# Reading an Antibody Interface, One Mutation at a Time

## How the starting design sits

The target is an SMI1/KNR4 family protein from Micrococcales, and the stretch used here may be one domain of it.

Target: MTQRPALPELYERMVEAELTEIHPWALLLGDKWEHRATHIEEVFPGWEIVPFARRTDNDDVACWDGHRVVLIDDYDLMRDNGVVRRHVMREYPSMDEWLHTAVQDFIEFGPL

The binder is an antibody Fv, a VH paired with a VL, each numbered sequentially from its first residue.

Starting design: VH: EVQLVESGGGLVQPGGSLRLSCAASGFAVGRGHMNWVRQAPGKGLEWVSYINSDDDEIYYADSVKGRFTISRDNAKNSLYLQMNSLRAEDTAVYYCARQGKVYYDGYTFLRIAYWGQGTLVTVSS VL: DIVMTQSPLSLPVTPGEPASISCRSSQSVLLRGRYNYLDWYLQKPGQSPQLLIYLASNRFSGVPDRFSGSGSGTDFTLKISRVEAEDVGVYYCMQALDLYTFGQGTRLEIK

The two are predicted to dock like this:
């Protein structure tokens, strides 16, 4: 993907406000987005998801599927009969709900 | 299956340089949280360096900081350790290691789980 | 810097009997009262280290259930309920809260 698909308005507001890191979460911007989006297309061909953030301490990836946020694992791939499984570790009905959890993750795992 | 094969060890004089390589298979090294860990002969394990999957978190043990550089080449699926200004106390077997995901209490964690066989570096006159 | 101290440093055991290895950290490795960033490794003779226990008490994949970990904060224990000949090697604890620091190792030998 040479151009990032549209994400919810909240995401654009976060980028505009420079709220790009809520440790351990970091937004996937610029070349980091391109690299991760390319990898996701390679390992999950045909899955219409847009990566937008990664969790730096465990490498979980938050993706937008057009309707909800899904957390995926593109790190330790699972396979069913030689085909990579599209495993959703957790889902959120909106990016707002994911952001609440990202703040809770900062409270739990952020710097001391 | 994750496999790591170190190479590039050997005998080098103090003040010299050496580059260690770690060939990875079973995963893309560009999607790896990778470590170097060393073990001096007859001694215990000592962590040396870490690089995360996006190259934006890189850490070194104080004993090697400024002298050693961790890097990777995704095209060759390989991790490297450039070692400069080598000292006798750097003599050790150097292990390449990858963190794997484990699950606990509703969260995933990365733990150092997969190790290569090691390559011996000897720093001696 | 977090210093990890193991005892004993040498542990001769009779096969079939239990073994216990202690690990102490100079600072708590318990993150916010919930997660102990303490792992255990075994290095068998002539081999690379292998992960046994992660986060104080969780067995890594393929590790026999005779291995168990316990403890919290600064004091941790690895137990082997019935030592087998294949358990010979050096056991290391490692803190992972602030970078990585190994203990000095405990050599388990068959007597």
């Amino acid at each position: 993907m040479t151009q990032r698909p549209a994400l919810p308005e909240l995401y654009e507001r976060m980028v505009e406000a420079e709220l790009t890191e809520i440790h351990p979460w970091a937004l996937l911007l610029g070349d980091k987005w391109e690299h991760r989006a390319t990898h996701i297309e390679e390992v999950f061909p045909g899955w219409e998801i847009v990566p937008f953030a990664r969790r730096t301490d465990n490498d979980d990836v938050a993706c937008w599927d057009g309707h909800r946020v899904v957390l995926i694992d593109d790190y330790d791939l699972m396979r069913d009969n030689g085909v990579v499984r599209r495993h959703v570790m957790r889902e959120y009905p909106s990016m707002d709900e994911w952001l609440h959890t990202a703040v809770q993750d900062f409270i739990e795992f952020g710097p001391l | 299956e994750v496999q790591l094969v170190e190479s590039g060890g050997g005998l080098v004089q103090p003040g010299g340089s050496l580059r260690l390589s770690c060939a990875a298979s079973g995963f893309a090294v560009g999607r790896g949280h990778m470590n170097w860990v060393r073990q001096a002969p007859g001694k215990g394990l000592e962590w040396v360096s870490y690089i995360n999957s996006d190259d934006d978190e890189i850490y070194y043990a104080d004993s090697v900081k400024g002298r050693f550089t961790i890097s990777r080449d995704n095209a060759k699926n390989s991790l490297y350790l450039q070692m400069n200004s080598l000292r006798a106390e750097d003599t050790a077997v150097y292990y390449c290691a990858r963190q794997g995901k484990v699950y606990y209490d509703g969260y995933t964690f990365l733990r150092i789980a997969y190790w290569g066989q090691g390559t011996l570096v000897t720093v001696s006159s | 810097d977090i210093v990890m101290t193991q005892s004993p440093l040498s542990l001769p055991v009779t096969p079939g009997e239990p073994a216990s290895i202690s690990c102490r950290s100079s600072q708590s490795v318990l993150l916010r009262g919930r997660y102990n960033y303490l792992d255990w490794y075994l290095q068998k003779p002539g081999q690379s280290p292998q992960l046994l226990i992660y986060l104080a008490s969780n067995r890594f994949s393929g590790v026999p259930d005779r291995f168990s970990g316990s403890g919290s904060g600064t004091d941790f224990t690895l137990k082997i309920s019935r030592v087998e000949a294949e358990d010979v090697g050096v056991y290391y604890c490692m803190q992972a809260l602030d970078l990585y620091t190994f203990g000095q190792g405990t050599r388990l030998e068959i007597k």

Structures and binding outcomes alike are a prediction model's presumably reasonable guesses, not laboratory measurements.

The target shows the antibody a surface of mixed charge. Its Lys32, Arg36 and Arg54 face acidic residues of CDR-H2, chiefly VH Asp54 and Asp56. Its Asp60, Asp73 and Asp76 face basic residues of CDR-H3, VH Arg98 and Lys101. Target Tyr75 lies under CDR-H1 and CDR-H3, while target Phe109 meets VH Tyr107 and Phe109 and, from CDR-L1, VL Leu31 and Tyr35. Beside it, VL Arg32 and Arg34 reach target Glu108.

## CDR-H3 and CDR-L1

Q: VH Lys101 forms salt bridges with target Asp60 and Asp73 and packs on Tyr75. VL Arg32 hydrogen-bonds to the target backbone from Ile107 to Pro111. Does the VH Lys101→His + VL Arg32→Leu variant bind more tightly or more loosely than the starting design?

A: Much more loosely, by prediction, so the starting design remains the current lead. The model settles on no trustworthy pose, so new contacts can't be described. Histidine is less reliably charged than lysine, and leucine can't hydrogen-bond through its side chain; either change could hurt.

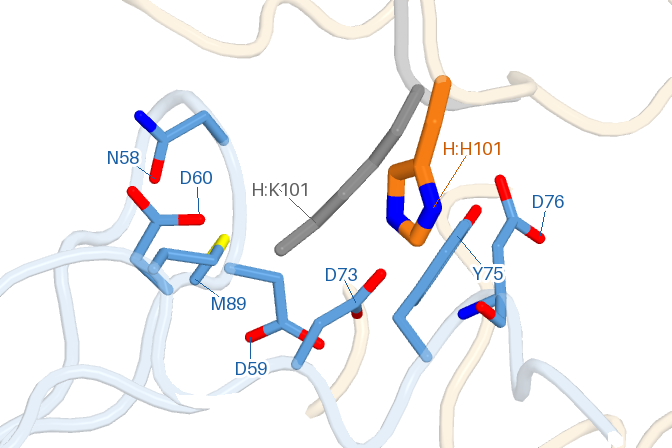
VH Lys101→His, with the variant laid onto the earlier design's pose: old side chain gray, new one orange, and target residues including Asp60, Asp73 and Tyr75 blue. Throughout, dashed lines are the polar contacts of just the one model drawn; the text follows the consensus of the predictions, so the two can differ.

Q: VH Thr108 hydrogen-bonds to target Asn58 and Asp60. How does the VH Thr108→Asn variant stack up against the current lead?

A: Ahead of it, the model predicts, and Asn108 is carried forward. The new side chain still hydrogen-bonds to Asp60 and now packs on Asn58, while the backbone bond to Asn58 stays. Asparagine's larger polar side chain probably suits this polar spot.

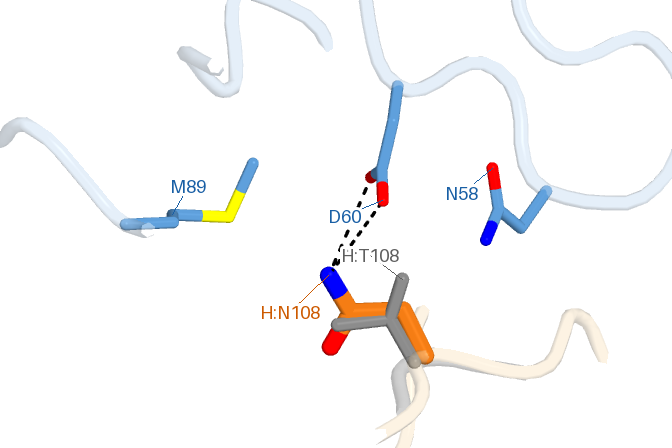
VH Thr108→Asn beside target Asn58, Asp60 and Met89.

Q: VL Leu31 makes only light contact with target Phe109. How does VL Leu31→Val change affinity?

A: It probably lowers it, so leucine stays. Val31 has no lasting contact with the target. VL Arg32 shifts to pack on Phe109, but that doesn't rescue the predicted binding. The likely reason is size: valine is shorter and loses even the light greasy contact.

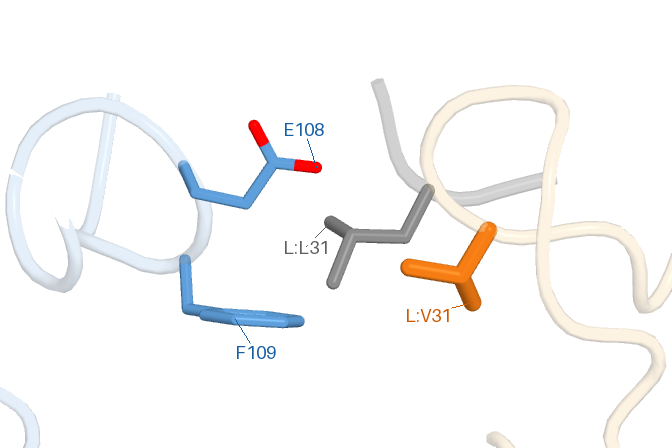
VL Leu31→Val near target Glu108 and Phe109.

## The acidic side chains of CDR-H2

Q: VH Asp54 pairs with target Arg54, and VH Asp56 with target Lys32 and Arg54. Is the VH Asp54→Asn + Asp56→Ser variant a worse binder than the current lead?

A: Yes, much worse by prediction, and both aspartates stay. Asn54 just grazes Arg54, and Ser56 holds no steady contact. The pair of mutations removes two negative charges facing a basic patch, which probably explains the drop, though not how much each one costs.

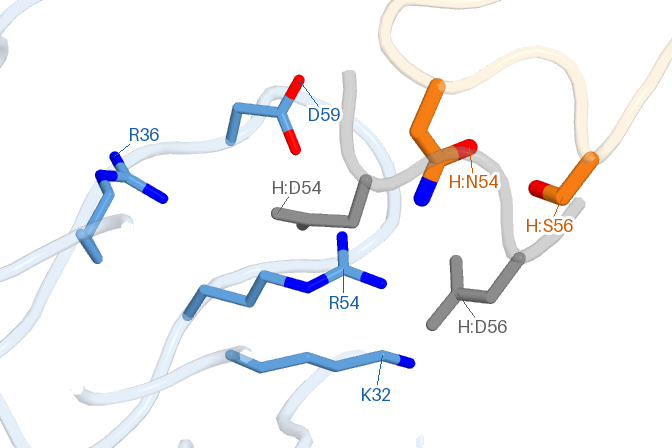
VH Asp54→Asn and Asp56→Ser facing target Lys32, Arg36, Arg54 and Asp59.

Q: VH Asp56 is still bridged to target Lys32 and Arg54, while VH Gly106, in CDR-H3, brushes target Arg90. Does VH Asp56→Leu + Gly106→His make a better binder?

A: No, a worse one is predicted, and the current lead is unchanged. Leu56 touches Lys32 only slightly, and His106 finds no stable partner. Leucine can't form a salt bridge, a plausible cause, but the histidine's share is unknown.

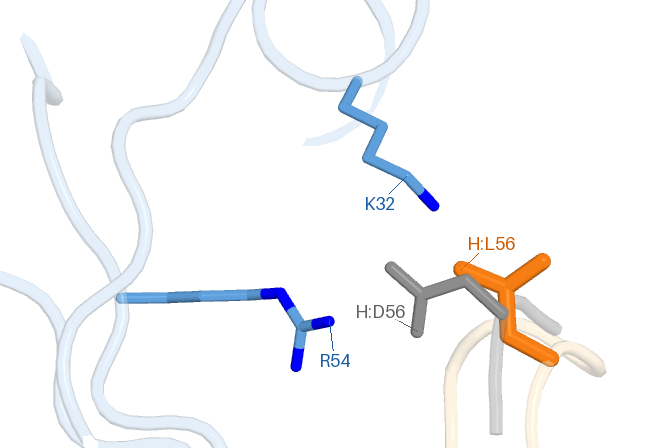
VH Asp56→Leu near target Lys32 and Arg54.

## CDR-H1, CDR-H2 and CDR-H3 across the charged face

Q: VH Arg31 packs on target Arg36 and His39, with its charge uncomfortably near that of Arg36. VH Asn108 holds Asn58 and Asp60. Does VH Arg31→Gly + Asn108→Ser weaken binding?

A: No, predicted binding is about the same, and the current lead is kept as it was. Ser108 preserves all of Asn108's contacts, and Gly31 only skims Asp59 and Tyr75. Losing Arg31 may cost little because it sat beside a like charge.

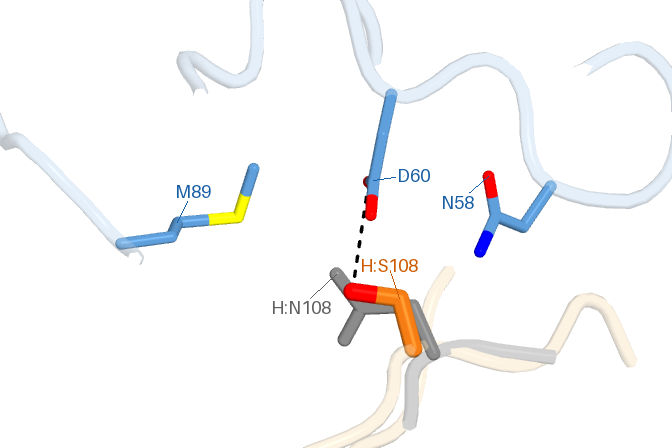
VH Asn108→Ser beside target Asn58, Asp60 and Met89.

Q: VH Lys101 bridges target Asp60 and Asp73, packs on Tyr75 and hydrogen-bonds to the backbone of Asn58. With VH Lys101→Pro alone, is binding tighter or looser?

A: Far looser, according to the model, so lysine stays. Pro101 merely packs on Asp76, and VH His33 also loses its contacts with Tyr75. Proline has no positive charge to offer the aspartates, which probably accounts for much of the loss.

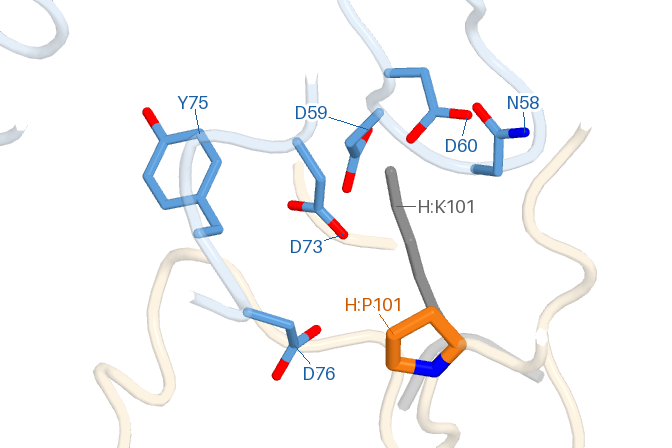
VH Lys101→Pro among target Asp60, Asp73, Tyr75 and Asp76.

Q: VH Asp56 pairs with target Lys32 and Arg54. How does the VH Asp56→Lys variant compare with the current lead?

A: Far behind it in predicted binding, and aspartate is retained. Lys56 now sits near Lys32, positive against positive. Swapping attraction for repulsion is the likely reason.

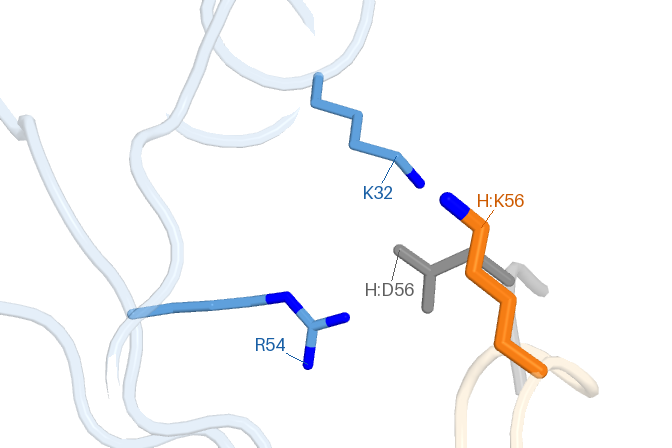
VH Asp56→Lys near target Lys32 and Arg54.

## Anchors around Phe109 and Tyr75

Q: VL Tyr35 packs on target Phe109. What does VL Tyr35→Gly do to affinity?

A: It probably lowers it a great deal, and tyrosine stays. Gly35 makes no steady contact, and VH Phe109 also loses its packing on target Phe109. Glycine has no side chain with which to replace the aromatic contact, the simplest explanation.

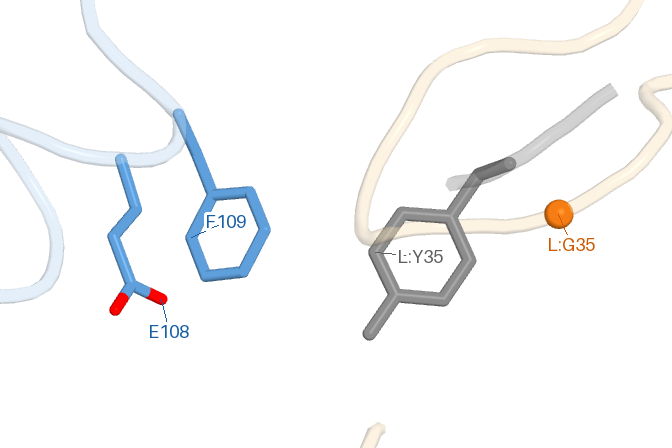
VL Tyr35→Gly near target Glu108 and Phe109.

Q: VH Arg98 forms a salt bridge with target Asp76 and packs on Tyr75; VH Phe109 packs on target Phe109. Is the VH Arg98→Tyr + Phe109→Trp variant a worse binder?

A: Yes, far worse by prediction, so neither mutation is kept. Trp109 still packs on target Phe109, but Tyr98 has no lasting contact. The lost charge opposite Asp76 is therefore the likelier culprit, though the two changes weren't separated.

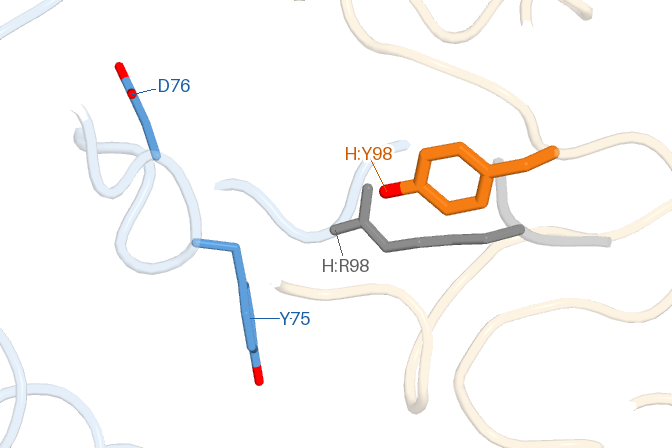
VH Arg98→Tyr beside target Tyr75 and Asp76.

Q: VH Asn108 holds target Asn58 and Asp60, while VL Arg32 packs on Glu108 and Leu112 and hydrogen-bonds to the backbone of Gly110 and Pro111. Does VH Asn108→Tyr + VL Arg32→Leu improve the binder?

A: No, it is predicted to be much worse, and the current lead stands. Again no reliable pose emerges, so the contacts can't explain the result. Tyrosine's bulk and leucine's lack of polarity are both possible causes.

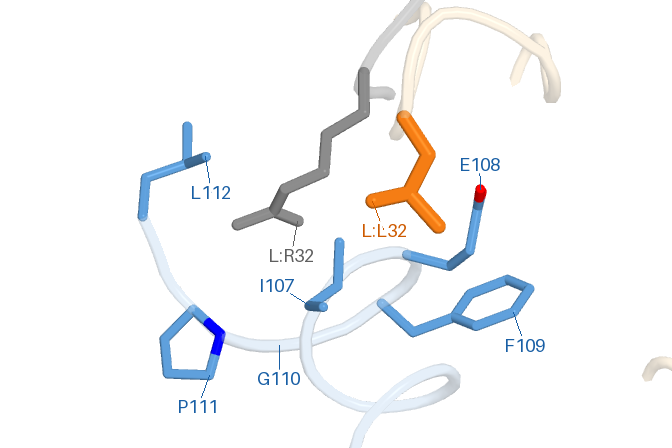
VL Arg32→Leu, laid onto the earlier design's pose, near target Glu108, Gly110, Pro111 and Leu112.

## CDR-H1 and its neighbors in CDR-H2

Q: VH Arg31 packs on target Arg36 and His39, and VH Asp54 pairs with Arg54. Does VH Arg31→Asn + Asp54→Pro make a weaker binder?

A: No, predicted binding is roughly level, and the current lead is retained. Asn31 hydrogen-bonds to His39, and Pro54 still packs on Arg54. VH Asp55 now bridges Lys32 and Arg54, which may compensate for the missing charge at 54.

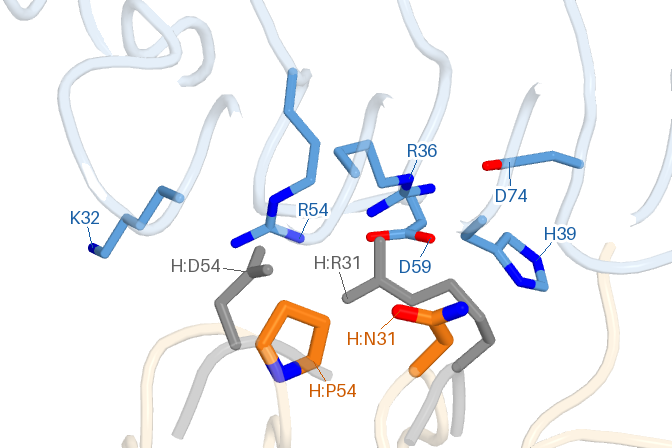
VH Arg31→Asn and Asp54→Pro near target Lys32, Arg36, His39 and Arg54.

Q: VH Arg31 still lies against target Arg36 and His39. VH His33 packs on Asp59 and Tyr75, with a backbone hydrogen bond to Tyr75. Does the VH Arg31→Tyr + His33→Lys variant bind more tightly or more loosely?

A: More tightly, the model predicts, and both mutations join the current lead. Tyr31 packs on His35 and His39 and hydrogen-bonds to the backbone of His35. Lys33 forms a salt bridge with Asp59, although it also sits near like-charged Arg54. The new charge pairing probably helps, but the pair can't be credited individually.

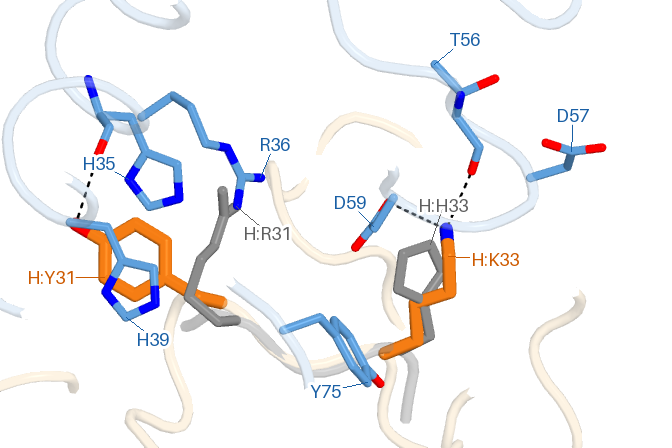
VH Arg31→Tyr and His33→Lys among target His35, His39, Asp59 and Tyr75.

Q: VH Asn52 only grazes target Arg54 and Thr56. How does the VH Asn52→Val variant fare against the current lead?

A: Far behind, by prediction, so asparagine stays. Val52 makes no steady contact, and nearby VH Lys33 loses its hydrogen bond to the backbone of Thr56. A nonpolar side chain may suit these polar surroundings poorly, but the contacts only partly explain so large a drop.

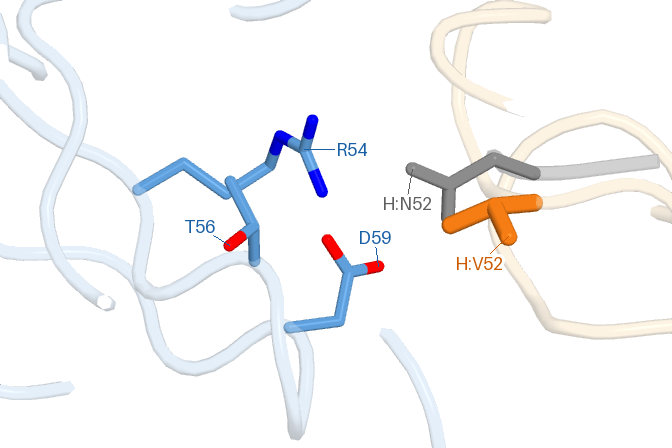
VH Asn52→Val near target Arg54, Thr56 and Asp59.

## Where CDR-H2 meets CDR-H3

Q: VH Ser53 hydrogen-bonds to target Asp59 and, through its backbone, to His35. VH Lys101 bridges Asp60 and Asp73. How does VH Ser53→Asn + Lys101→Phe change affinity?

A: It probably lowers it sharply, and neither mutation is kept. The model offers no dependable pose. Phenylalanine can't replace lysine's charge near the aspartates, a likely contributor, while the effect of Asn53 remains unclear.

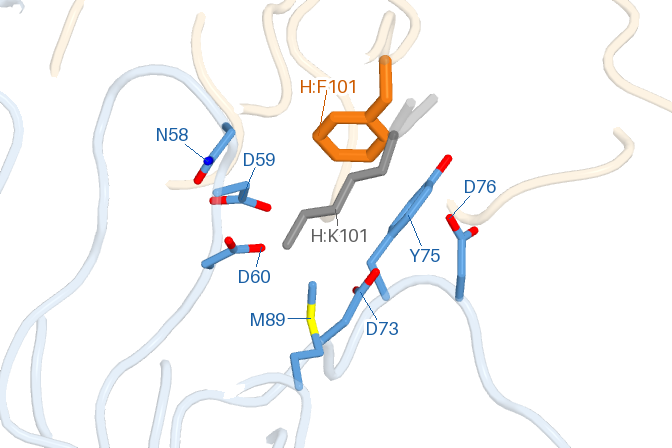
VH Lys101→Phe among target Asp60, Asp73, Tyr75 and Asp76.

Q: VH Gly32 just touches target Tyr75, and VH Asn52 just touches Arg54 and Thr56. Is the VH Gly32→Ser + Asn52→Asp variant a worse binder?

A: No, a better one is predicted, and both mutations are carried forward. Ser32 packs on Tyr75, and Asp52 forms a salt bridge with Arg54 despite lying near like-charged Asp59. That added charge pairing is a reasonable explanation, with Ser32's share unresolved.

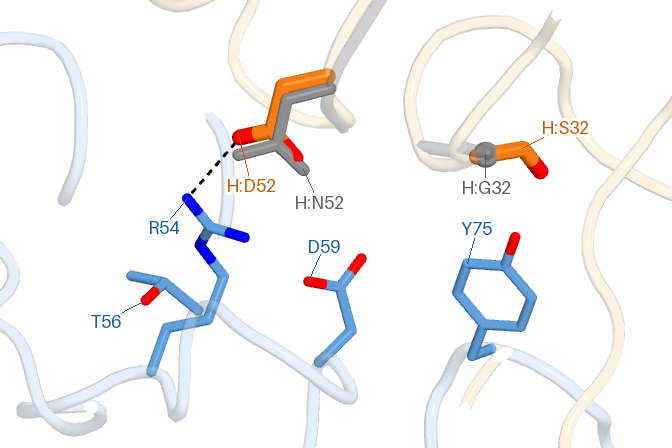
VH Asn52→Asp and Gly32→Ser near target Arg54, Thr56, Asp59 and Tyr75.

Q: VH Ser53 contacts target His35 and Asp59, and VH Tyr107 packs on Arg55 and Phe109. Does VH Ser53→Asn + Tyr107→Trp give a better binder?

A: No, a worse one by prediction, and the current lead stays put. Trp107 packs more widely, reaching Arg90 and Asp105, and Asn53 hydrogen-bonds to Arg54 and Asp59. Yet VH Lys33 loses its salt bridge with Asp59, and VH Asp54 its bridge with Arg36. Those lost charge pairs may outweigh the extra packing.

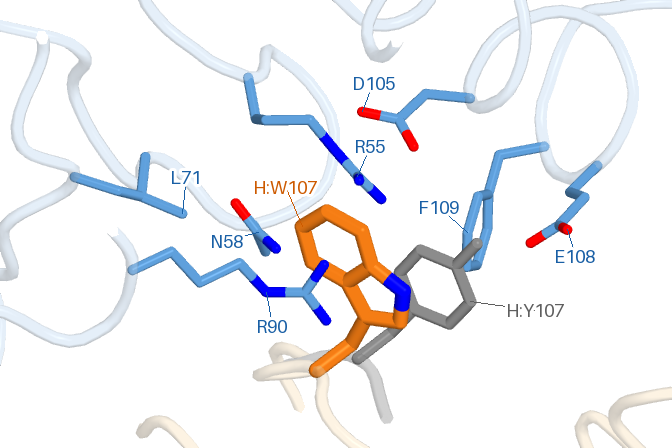
VH Tyr107→Trp near target Arg55, Arg90, Asp105 and Phe109.

## The whole interface

The best design overall carries five VH mutations: Arg31→Tyr, Gly32→Ser, His33→Lys, Asn52→Asp and Thr108→Asn. It is predicted to bind far better than the starting design, and the model is confident in its pose.

Final design: VH: EVQLVESGGGLVQPGGSLRLSCAASGFAVGYSKMNWVRQAPGKGLEWVSYIDSDDDEIYYADSVKGRFTISRDNAKNSLYLQMNSLRAEDTAVYYCARQGKVYYDGYNFLRIAYWGQGTLVTVSS VL: DIVMTQSPLSLPVTPGEPASISCRSSQSVLLRGRYNYLDWYLQKPGQSPQLLIYLASNRFSGVPDRFSGSGSGTDFTLKISRVEAEDVGVYYCMQALDLYTFGQGTRLEIK

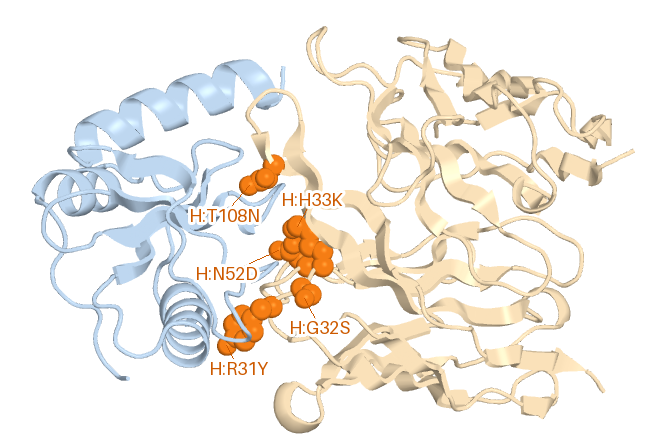
The whole final complex, target pale blue and binder pale orange, with side chains that differ from the start as orange spheres.

## What this target wants from a binder

The predictions favor matching charge to charge. At VH 101, keep lysine facing Asp60 and Asp73: proline alone is costly, and histidine and phenylalanine fail in pairs. At VH 56, keep an acid facing Lys32; lysine there is especially poor. VH Asp54 looks useful, but proline is tolerated there alongside Asn31, perhaps because Asp55 steps in. Arg98 probably matters opposite Asp76, though it was tested only with a partner.

CDR-H1 is more adaptable. Position 31 tolerates glycine or asparagine in the pairs tried, and tyrosine appears in a better one, together with Lys33. At VH 52, avoid valine; aspartate looks promising facing Arg54, with its credit shared with Ser32.

VH 108 favors a modest polar side chain: asparagine beats threonine, and serine seems to serve. Around Phe109, keep VL Tyr35 for its aromatic ring and VL Leu31 for its length. VL Arg32 is worth preserving too, although leucine there was never tested alone. Finally, wider packing is no guarantee of better binding, as the pair containing Trp107 suggests.